The target was large ribosomal subunit protein mL49, from Agaricomycetidae.

Target sequence: MTKGSRALSTSPVLASTATGHPYSVPRNSRGSLPVYTDIRNAGTRHQTLIRNIDGDPNALVKDLTKALFSDLAHVRVQVTHHRHIVISGGRFKHKIVDWLKAKGF

Starting antibody Fv, with each chain numbered sequentially: VH: QVQLQQPGAELVKPGASVKLSCKASGYTITDYWTNWVKQRPGQGLEWIGNVLLEEGMLNYNEKFKNKATLTVDTSSSTAYMQLSSLTSDDSAFYYCVRTEGETDWYWGQGTLVTVSA VL: EIVMTQAAPSVPVTPGESVSISCRSSKSLVDSDGGTDLNWFLQRPGQSPQLLIYRVSERHSGVPDRFSGSGSETAFTLRTSRVEAEDVGVYYCMQALNDLITFGSGTKLELK

Predicted starting complex, target first:
Amino acid sequence: MTKGSRALSTSPVLASTATGHPYSVPRNSRGSLPVYTDIRNAGTRHQTLIRNIDGDPNALVKDLTKALFSDLAHVRVQVTHHRHIVISGGRFKHKIVDWLKAKGF
Amino acid sequence: QVQLQQPGAELVKPGASVKLSCKASGYTITDYWTNWVKQRPGQGLEWIGNVLLEEGMLNYNEKFKNKATLTVDTSSSTAYMQLSSLTSDDSAFYYCVRTEGETDWYWGQGTLVTVSA
Amino acid sequence: EIVMTQAAPSVPVTPGESVSISCRSSKSLVDSDGGTDLNWFLQRPGQSPQLLIYRVSERHSGVPDRFSGSGSETAFTLRTSRVEAEDVGVYYCMQALNDLITFGSGTKLELK
Repeated sequence: MTKGSRALSTSPVLASTATGHPYSVPRNSRGSLPVYTDIRNAGTRHQTLIRNIDGDPNALVKDLTKALFSDLAHVRVQVTHHRHIVISGGRFKHKIVDWLKAKGF
Repeated sequence: QVQLQQPGAELVKPGASVKLSCKASGYTITDYWTNWVKQRPGQGLEWIGNVLLEEGMLNYNEKFKNKATLTVDTSSSTAYMQLSSLTSDDSAFYYCVRTEGETDWYWGQGTLVTVSA
Repeated sequence: EIVMTQAAPSVPVTPGESVSISCRSSKSLVDSDGGTDLNWFLQRPGQSPQLLIYRVSERHSGVPDRFSGSGSETAFTLRTSRVEAEDVGVYYCMQALNDLITFGSGTKLELK
């Protein structure tokens, strides 16, 4: 007597609007997360940009700040142009990309 | 602990070159800007230039582009500045400075270069 | 090149006094995105410089609230409302537009 086995589907980390995240971060046309570095003023101004957020970018700001920046008092995370996030005070591209991937994006 | 270790002094002759070292510890040297700053005794601060290997960026102050050469040896975690064709005007403290964005500034203790016949 | 000028090379002070240190730039420090990144550093005797103020008016971590910065475009002021003995040293303004960092000439704050 053997139990039937079925292939367990990996539970996909669903797009945020489909899985209870009030936001999603679609990949760009090259298949990469739209997270970019902006370096100015001989490195005395660093910004990290997240572009083209769908849904509620303010909810993403809240989650991102709590997860990655709560102990960095001078880092600012702001929504711009309704669909983008600017992170001021450092170069955080790899940290943000890893975090977004862990959320299934 | 972030630390930038510089030798305390270098005595050099006019016309020679000197290579100043800045040993980084407590962080990965390729991931942060290394800046160099000149200060003559009792005088102000002059920025020489900086380098960020992770982004392949190198900036020089025009005044120093024919005087200073900035390099980084990742295997020893050491930044270098070579000063060429030394004159008495080059006698100064030289700081290495780690920076990241607006607020992350860590200064070495400086190397006093004395150019004397 | 942007020239940073601090007109007063030294300011003698008595502990508890309020003092202001001025810095002027030869060109506007407003960046293409509208931001202004004017910084202030303190170099205490025998020490390396340390950041006090960034973005014109933001205190760096651990800087006492008696320090404040203000200004816009080409004219900037660092103020301390109650000078203490530990505030002695040379104050430098700094800017970095067009990938060229330049410091002001310095203002030495010294006890009378």

Every structure and binding outcome here was computed, and none was measured.

We began with heavy W105N, which was predicted to bind much more weakly than the starting design. The tryptophan, in CDR-H3, had rested against target T44. The mutant could not be placed reliably, so its contacts offered no explanation, although the large ring may have helped support the loop.

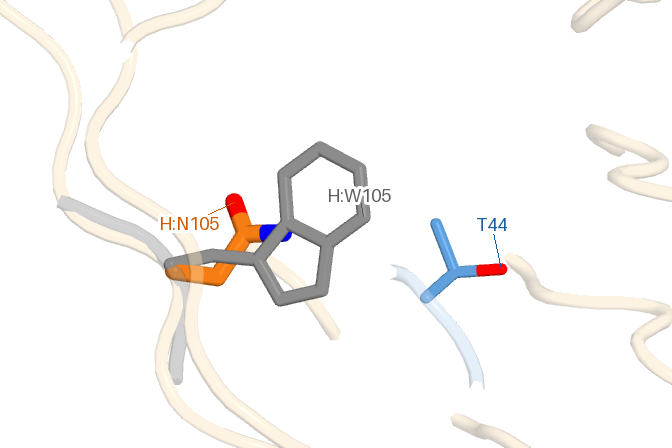
Heavy W105N near target T44, with the mutant laid onto the earlier pose, the old side chain gray, the new one orange and the target blue. Only one of the repeated predictions is pictured each time, with dashes for its possible hydrogen bonds; the text goes by what most predictions agree on, which may be fewer bonds.

With light D33Y, predicted binding was weaker. This CDR-L1 aspartate had formed a salt bridge with target R45, which a neutral tyrosine cannot do. Again the pose was uncertain, so either charge or bulk could have mattered.

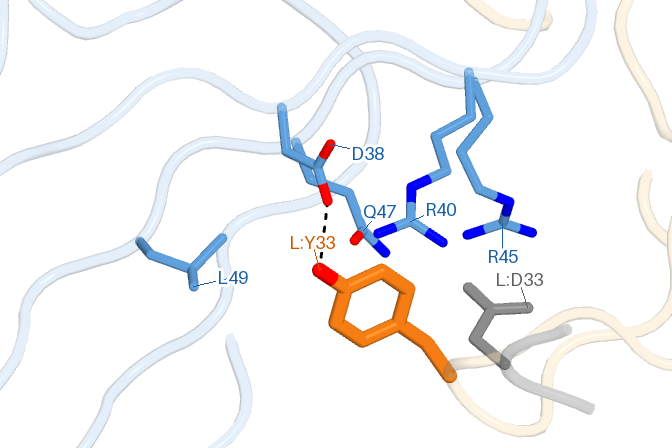
Light D33Y, with target D38, R40, R45, Q47 and L49.

Heavy T103Y was predicted to bind more tightly, and it became the incumbent, the design on which further edits were made. Both the old and new CDR-H3 side chains lay against target H74. The partner was unchanged, but an aromatic ring probably offered the histidine a broader surface than threonine had.

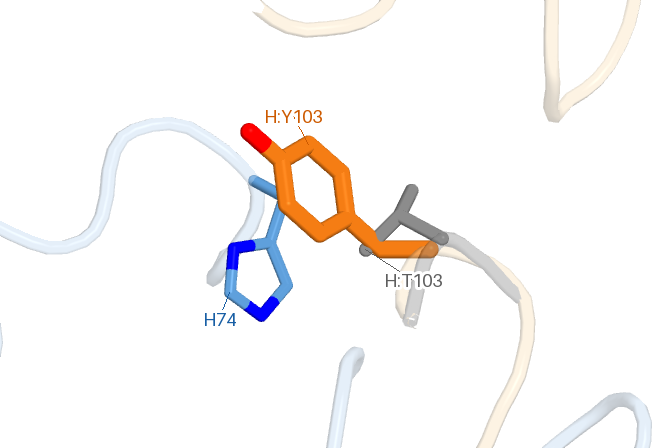
Heavy T103Y beside target H74.

One mutant combined heavy I29L and G101E with light V30Y and D33Y, and it was predicted to bind much more weakly. Heavy 29 and light 30 had no consistent target contact before or after. Heavy G101, in CDR-H3, had used its backbone to hydrogen-bond with target G43 and H46; the glutamate instead bonded to H46 and G90 and pressed against G89. Light Y33 gave up the salt bridge to target R45, bonding to D38 and lying along R40 and Q47. Meanwhile, heavy E100 lost its hold on target H46. The new contacts evidently did not compensate, though no single edit could be blamed.

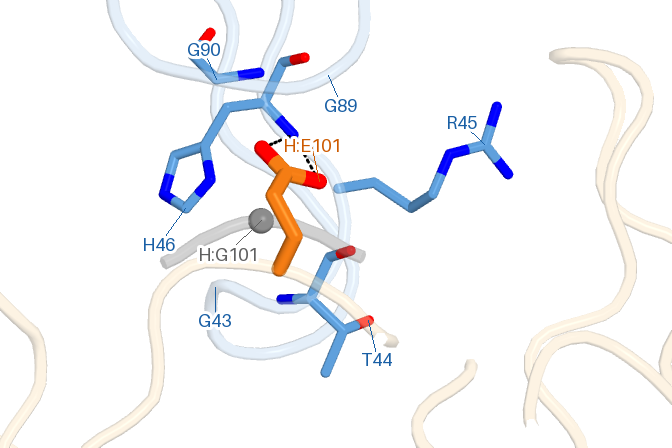
Heavy G101E, with target G43, T44, R45, H46, G89 and G90.

For light G34Y, the prediction was tighter binding, and we carried it forward with heavy Y103. The CDR-L1 glycine had made no lasting contact. Tyrosine spread across target R45, Q47 and S88, while its backbone hydrogen-bonded to R76. Filling that unused space seemingly outweighed the loss of light D31 and S32 contacts with target R40. Heavy W105 also left target T44, so that contact appeared dispensable.

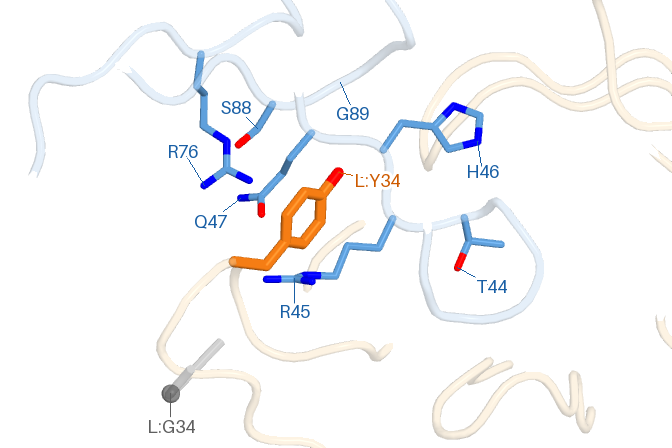
Light G34Y, with the old binder laid onto the new pose, near target R45, Q47, R76 and S88.

Heavy Y103L was predicted to bind much more weakly than this incumbent. Leucine still met target H74, but heavy L52 and E100 lost contacts with target R91, and light Y34 left target S88. Hydrophobicity alone apparently could not replace the flat ring.

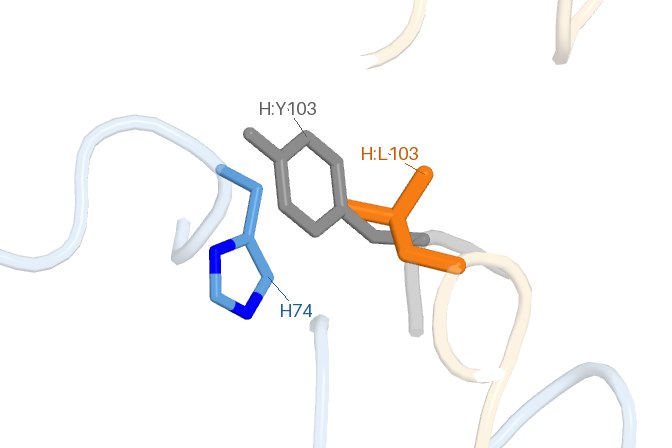
Heavy Y103L beside target H74.

Heavy G101L, tested alone, gave much weaker predicted binding. Leucine lay against target H46 and G89, but the backbone hydrogen bonds to G43 and H46 were gone. Glutamate had also lost the G43 bond, suggesting that the loop needed a residue without a side chain to approach this closely.

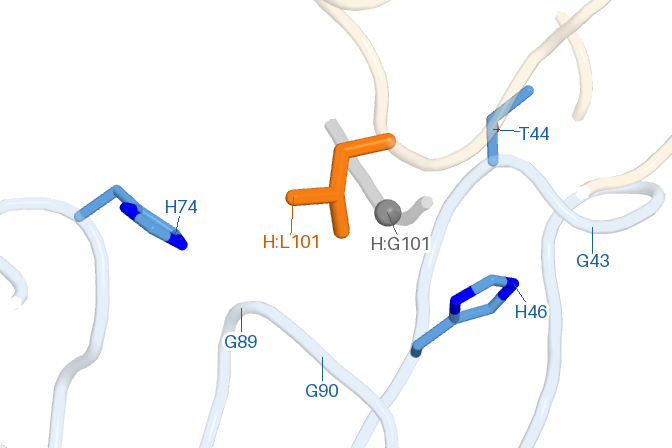
Heavy G101L, with target G43, H46, G89 and G90.

The light D31Q mutant was predicted to bind more weakly. The CDR-L1 aspartate had nestled against target R45 and paired with its charge, whereas glutamine only hydrogen-bonded to N41. Nearby, light Y34 lost target R76 and S88. A new salt bridge from heavy E102 to target R76 did not rescue the mutant, so the charge at light 31 probably helped seat its loop.

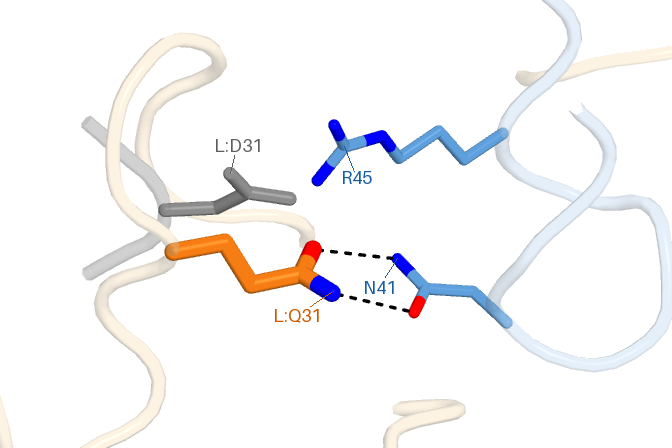
Light D31Q, with target N41 and R45.

We then came to heavy L52I and M57I with light Y34W and I101V, together predicted to bind much more weakly. The two CDR-H2 isoleucines kept their partners, target R91 and I39 respectively. Light W34 retained target R45, Q47 and R76 but missed S88, and the shorter light V101, in CDR-L3, only grazed target A42. These modest changes did not readily explain so large a drop, or identify its source.

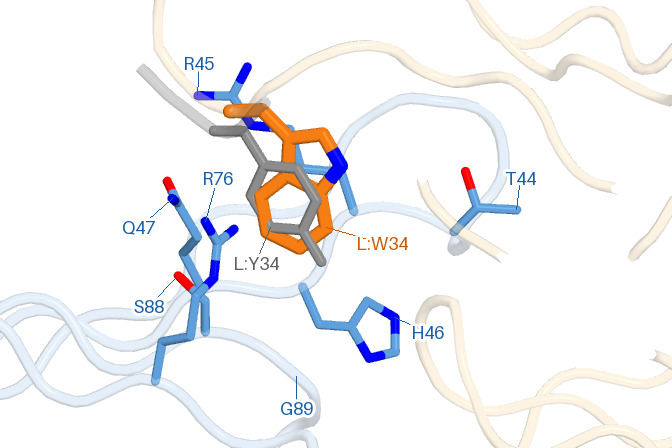
Light Y34W, with target R45, Q47, R76 and S88.

Heavy E54D left predicted binding about the same, and the incumbent stayed. The shorter CDR-H2 acid preserved the salt bridge with target R91 and also lay against it. Either length seemed able to reach this flexible arginine.

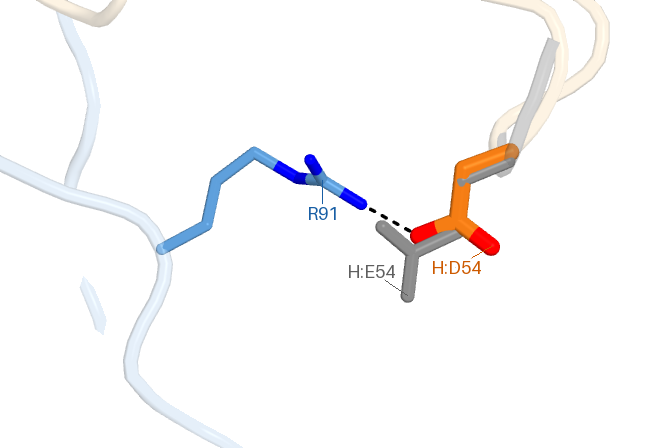
Heavy E54D beside target R91.

With heavy Y103D, the antibody was predicted to bind much more weakly. Aspartate scarcely reached target H74, and hydrogen bonds from heavy E100 to target R91 and from heavy G101 to target H46 disappeared. Tyrosine had now outperformed threonine, leucine and aspartate, consistent with a ring that both covered the histidine and steadied CDR-H3.

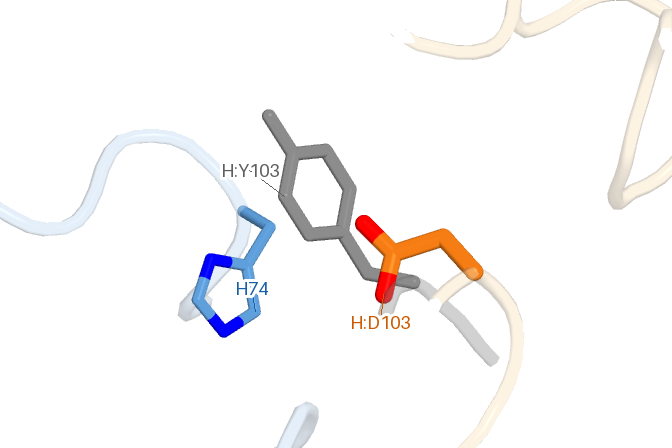
Heavy Y103D beside target H74.

Heavy W33F and T99S, combined with light D37N and L97Y, were predicted to bind more weakly. In CDR-H1, phenylalanine kept the tryptophan's contacts with target A42 and G43 and added I39, but could not hydrogen-bond to H46. Light N37 bonded to the backbone of target T44, which the aspartate had only brushed. Heavy 99 stayed out of contact, and light 97 remained marginal at target N41. Heavy E100 also lost its bond to target H46 and its salt bridge with R91, but the edits' contributions could not be separated.

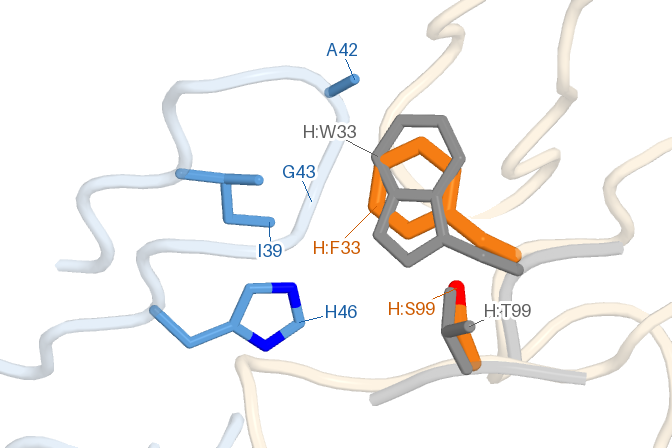
Heavy W33F and T99S, with target I39, A42, G43 and H46.

Another mutant carried heavy D31T, W33F, E100Q and E102D. It was predicted to bind more tightly and became the incumbent with all four edits. Heavy T31, in CDR-H1, leaned on target R91 in place of a backbone hydrogen bond. Heavy F33 again traded target H46 for I39. Heavy Q100 gave up target H46 and the R91 salt bridge, but lay against G90 and R91 and kept a bond to the R91 backbone. Heavy D102 preserved the backbone pairing with target T44.

Heavy E55 also lost its salt bridge to target R91, while light Y34 gained a bond to the backbone of target T44. Perhaps close fit around R91 mattered more than surrounding it with acids. Still, the gain belonged to the group, and heavy W33F had now appeared in mutants with opposite outcomes.

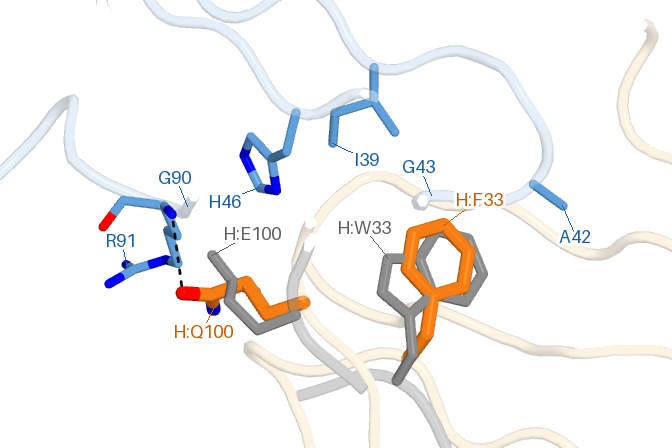
Heavy E100Q and W33F, with target I39, A42, G43, H46, G90 and R91.

Predicted binding hardly moved with heavy F33Y, so phenylalanine remained. Tyrosine covered the same target I39, A42 and G43, although heavy M57 slipped off I39. The added hydroxyl found no partner, suggesting that the ring did the work.

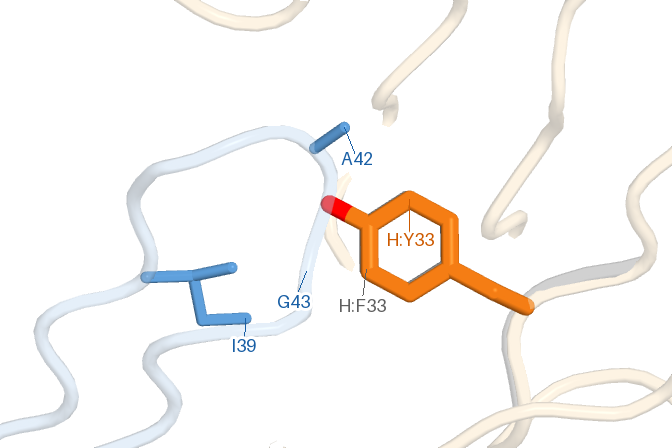
Heavy F33Y, with target I39, A42 and G43.

Light S32T was predicted to bind about as tightly as the incumbent and was not kept. The CDR-L1 serine's backbone had hydrogen-bonded to target R45, which threonine only skimmed. That bond apparently contributed little.

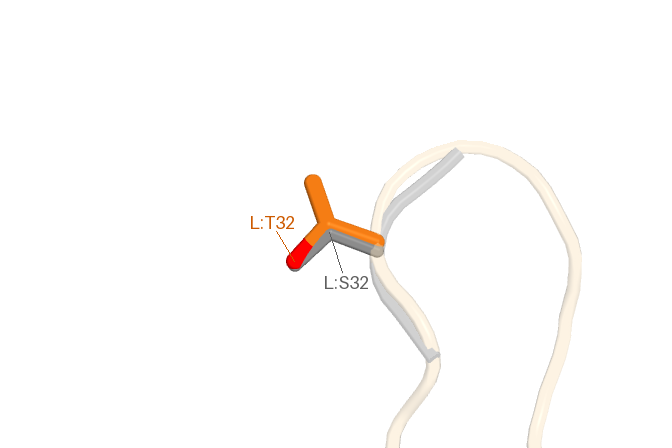
Light S32T, with no target residue close enough to be drawn.

For light Y34N, Y54F, A96G and L100A together, the prediction was weaker binding. Light N34 still touched target R45 and hydrogen-bonded to Q47, but lost the bonds to T44 and R76. In CDR-L3, light G96 retained little of alanine's contact with target N41 and T44, and light 100 stayed marginal at target A42. Framework residue light F54 made fuller contact with target H74. Losing the ring at light 34 was a plausible cost, given the earlier gain there, but this mutant did not isolate it.

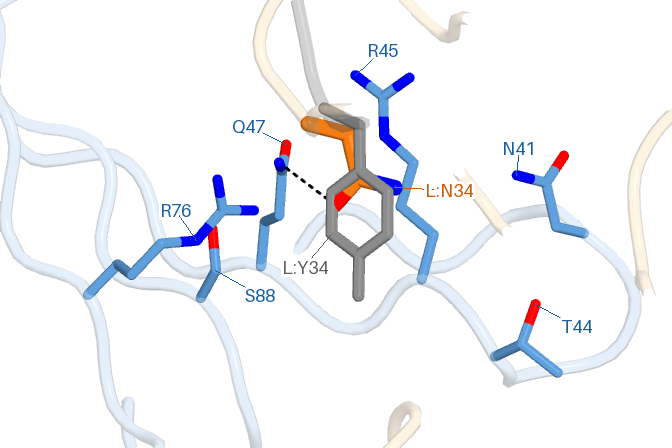
Light Y34N, with target N41, T44, R45, Q47, R76 and S88.

Light D33N made no appreciable difference to predicted binding, and the aspartate stayed. By now it only brushed target Q47 and had no salt bridge to R45. Asparagine made a backbone hydrogen bond to target Q47, while light Y34 lost its contact there. In this setting, the charge seemed optional.

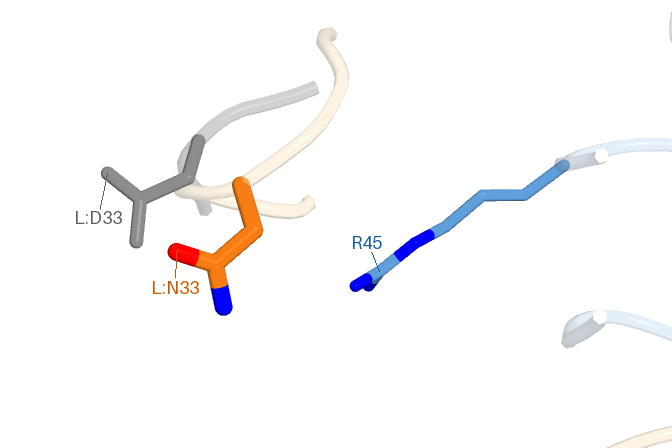
Light D33N near target R45.

With light D31E, predicted binding was essentially unchanged, and the incumbent held. Glutamate kept the hydrogen bond to target N41 and the salt bridge with R45, although light Y34 lost its bond to target T44. Set beside the earlier glutamine, this suggested that charge mattered more than length.

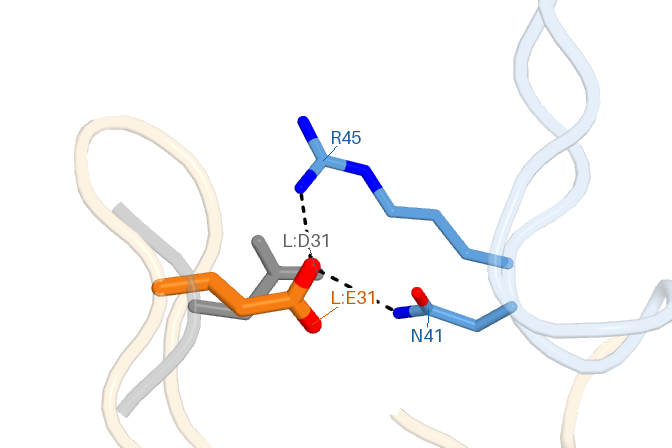
Light D31E, with target N41 and R45.

The best design overall therefore carried heavy D31T, W33F, E100Q, E102D and T103Y, plus light G34Y. It was predicted to bind much more tightly than the starting antibody, and its modelled interface was confident.

Its sequence was: VH: QVQLQQPGAELVKPGASVKLSCKASGYTITTYFTNWVKQRPGQGLEWIGNVLLEEGMLNYNEKFKNKATLTVDTSSSTAYMQLSSLTSDDSAFYYCVRTQGDYDWYWGQGTLVTVSA VL: EIVMTQAAPSVPVTPGESVSISCRSSKSLVDSDYGTDLNWFLQRPGQSPQLLIYRVSERHSGVPDRFSGSGSETAFTLRTSRVEAEDVGVYYCMQALNDLITFGSGTKLELK

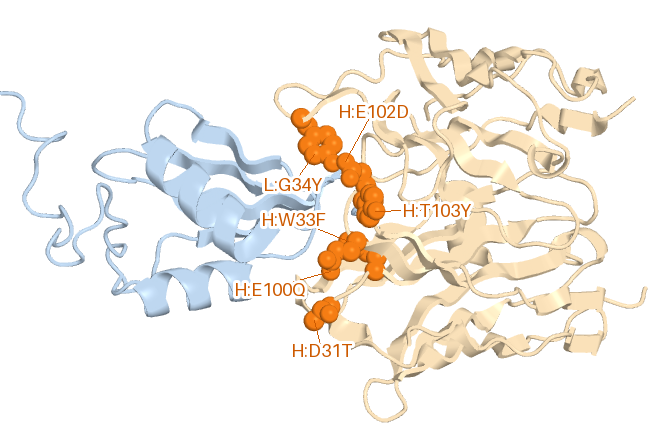
The final complex, with the target pale blue, the binder pale orange and side chains that differ from the start shown as orange spheres.

So what did this target want? The predictions favored a close fit around its N41 to T44 loop. Heavy G101 and D102 paired with the backbone of target G43 and T44, while heavy N50 and light D99 hydrogen-bonded to that of target A42. Heavy W47 and light A96 and I101 supplied nonpolar surface around them, as did phenylalanine or tyrosine at heavy 33.

On either side, the predictions favored tyrosines, at heavy 103 against target H74 and at light 34 across target R45 and Q47, the two gains traceable to single edits. They also favored an acid of either length at light 31 for target R45. Either acid served at heavy 54 for target R91, alongside neutral heavy T31 and Q100, which were supported only as part of a group.

The changes to avoid, by these predictions, were a bulky side chain at heavy 101, leucine or aspartate at heavy 103, loss of the charge at light 31, tyrosine at light 33 and asparagine in place of heavy W105.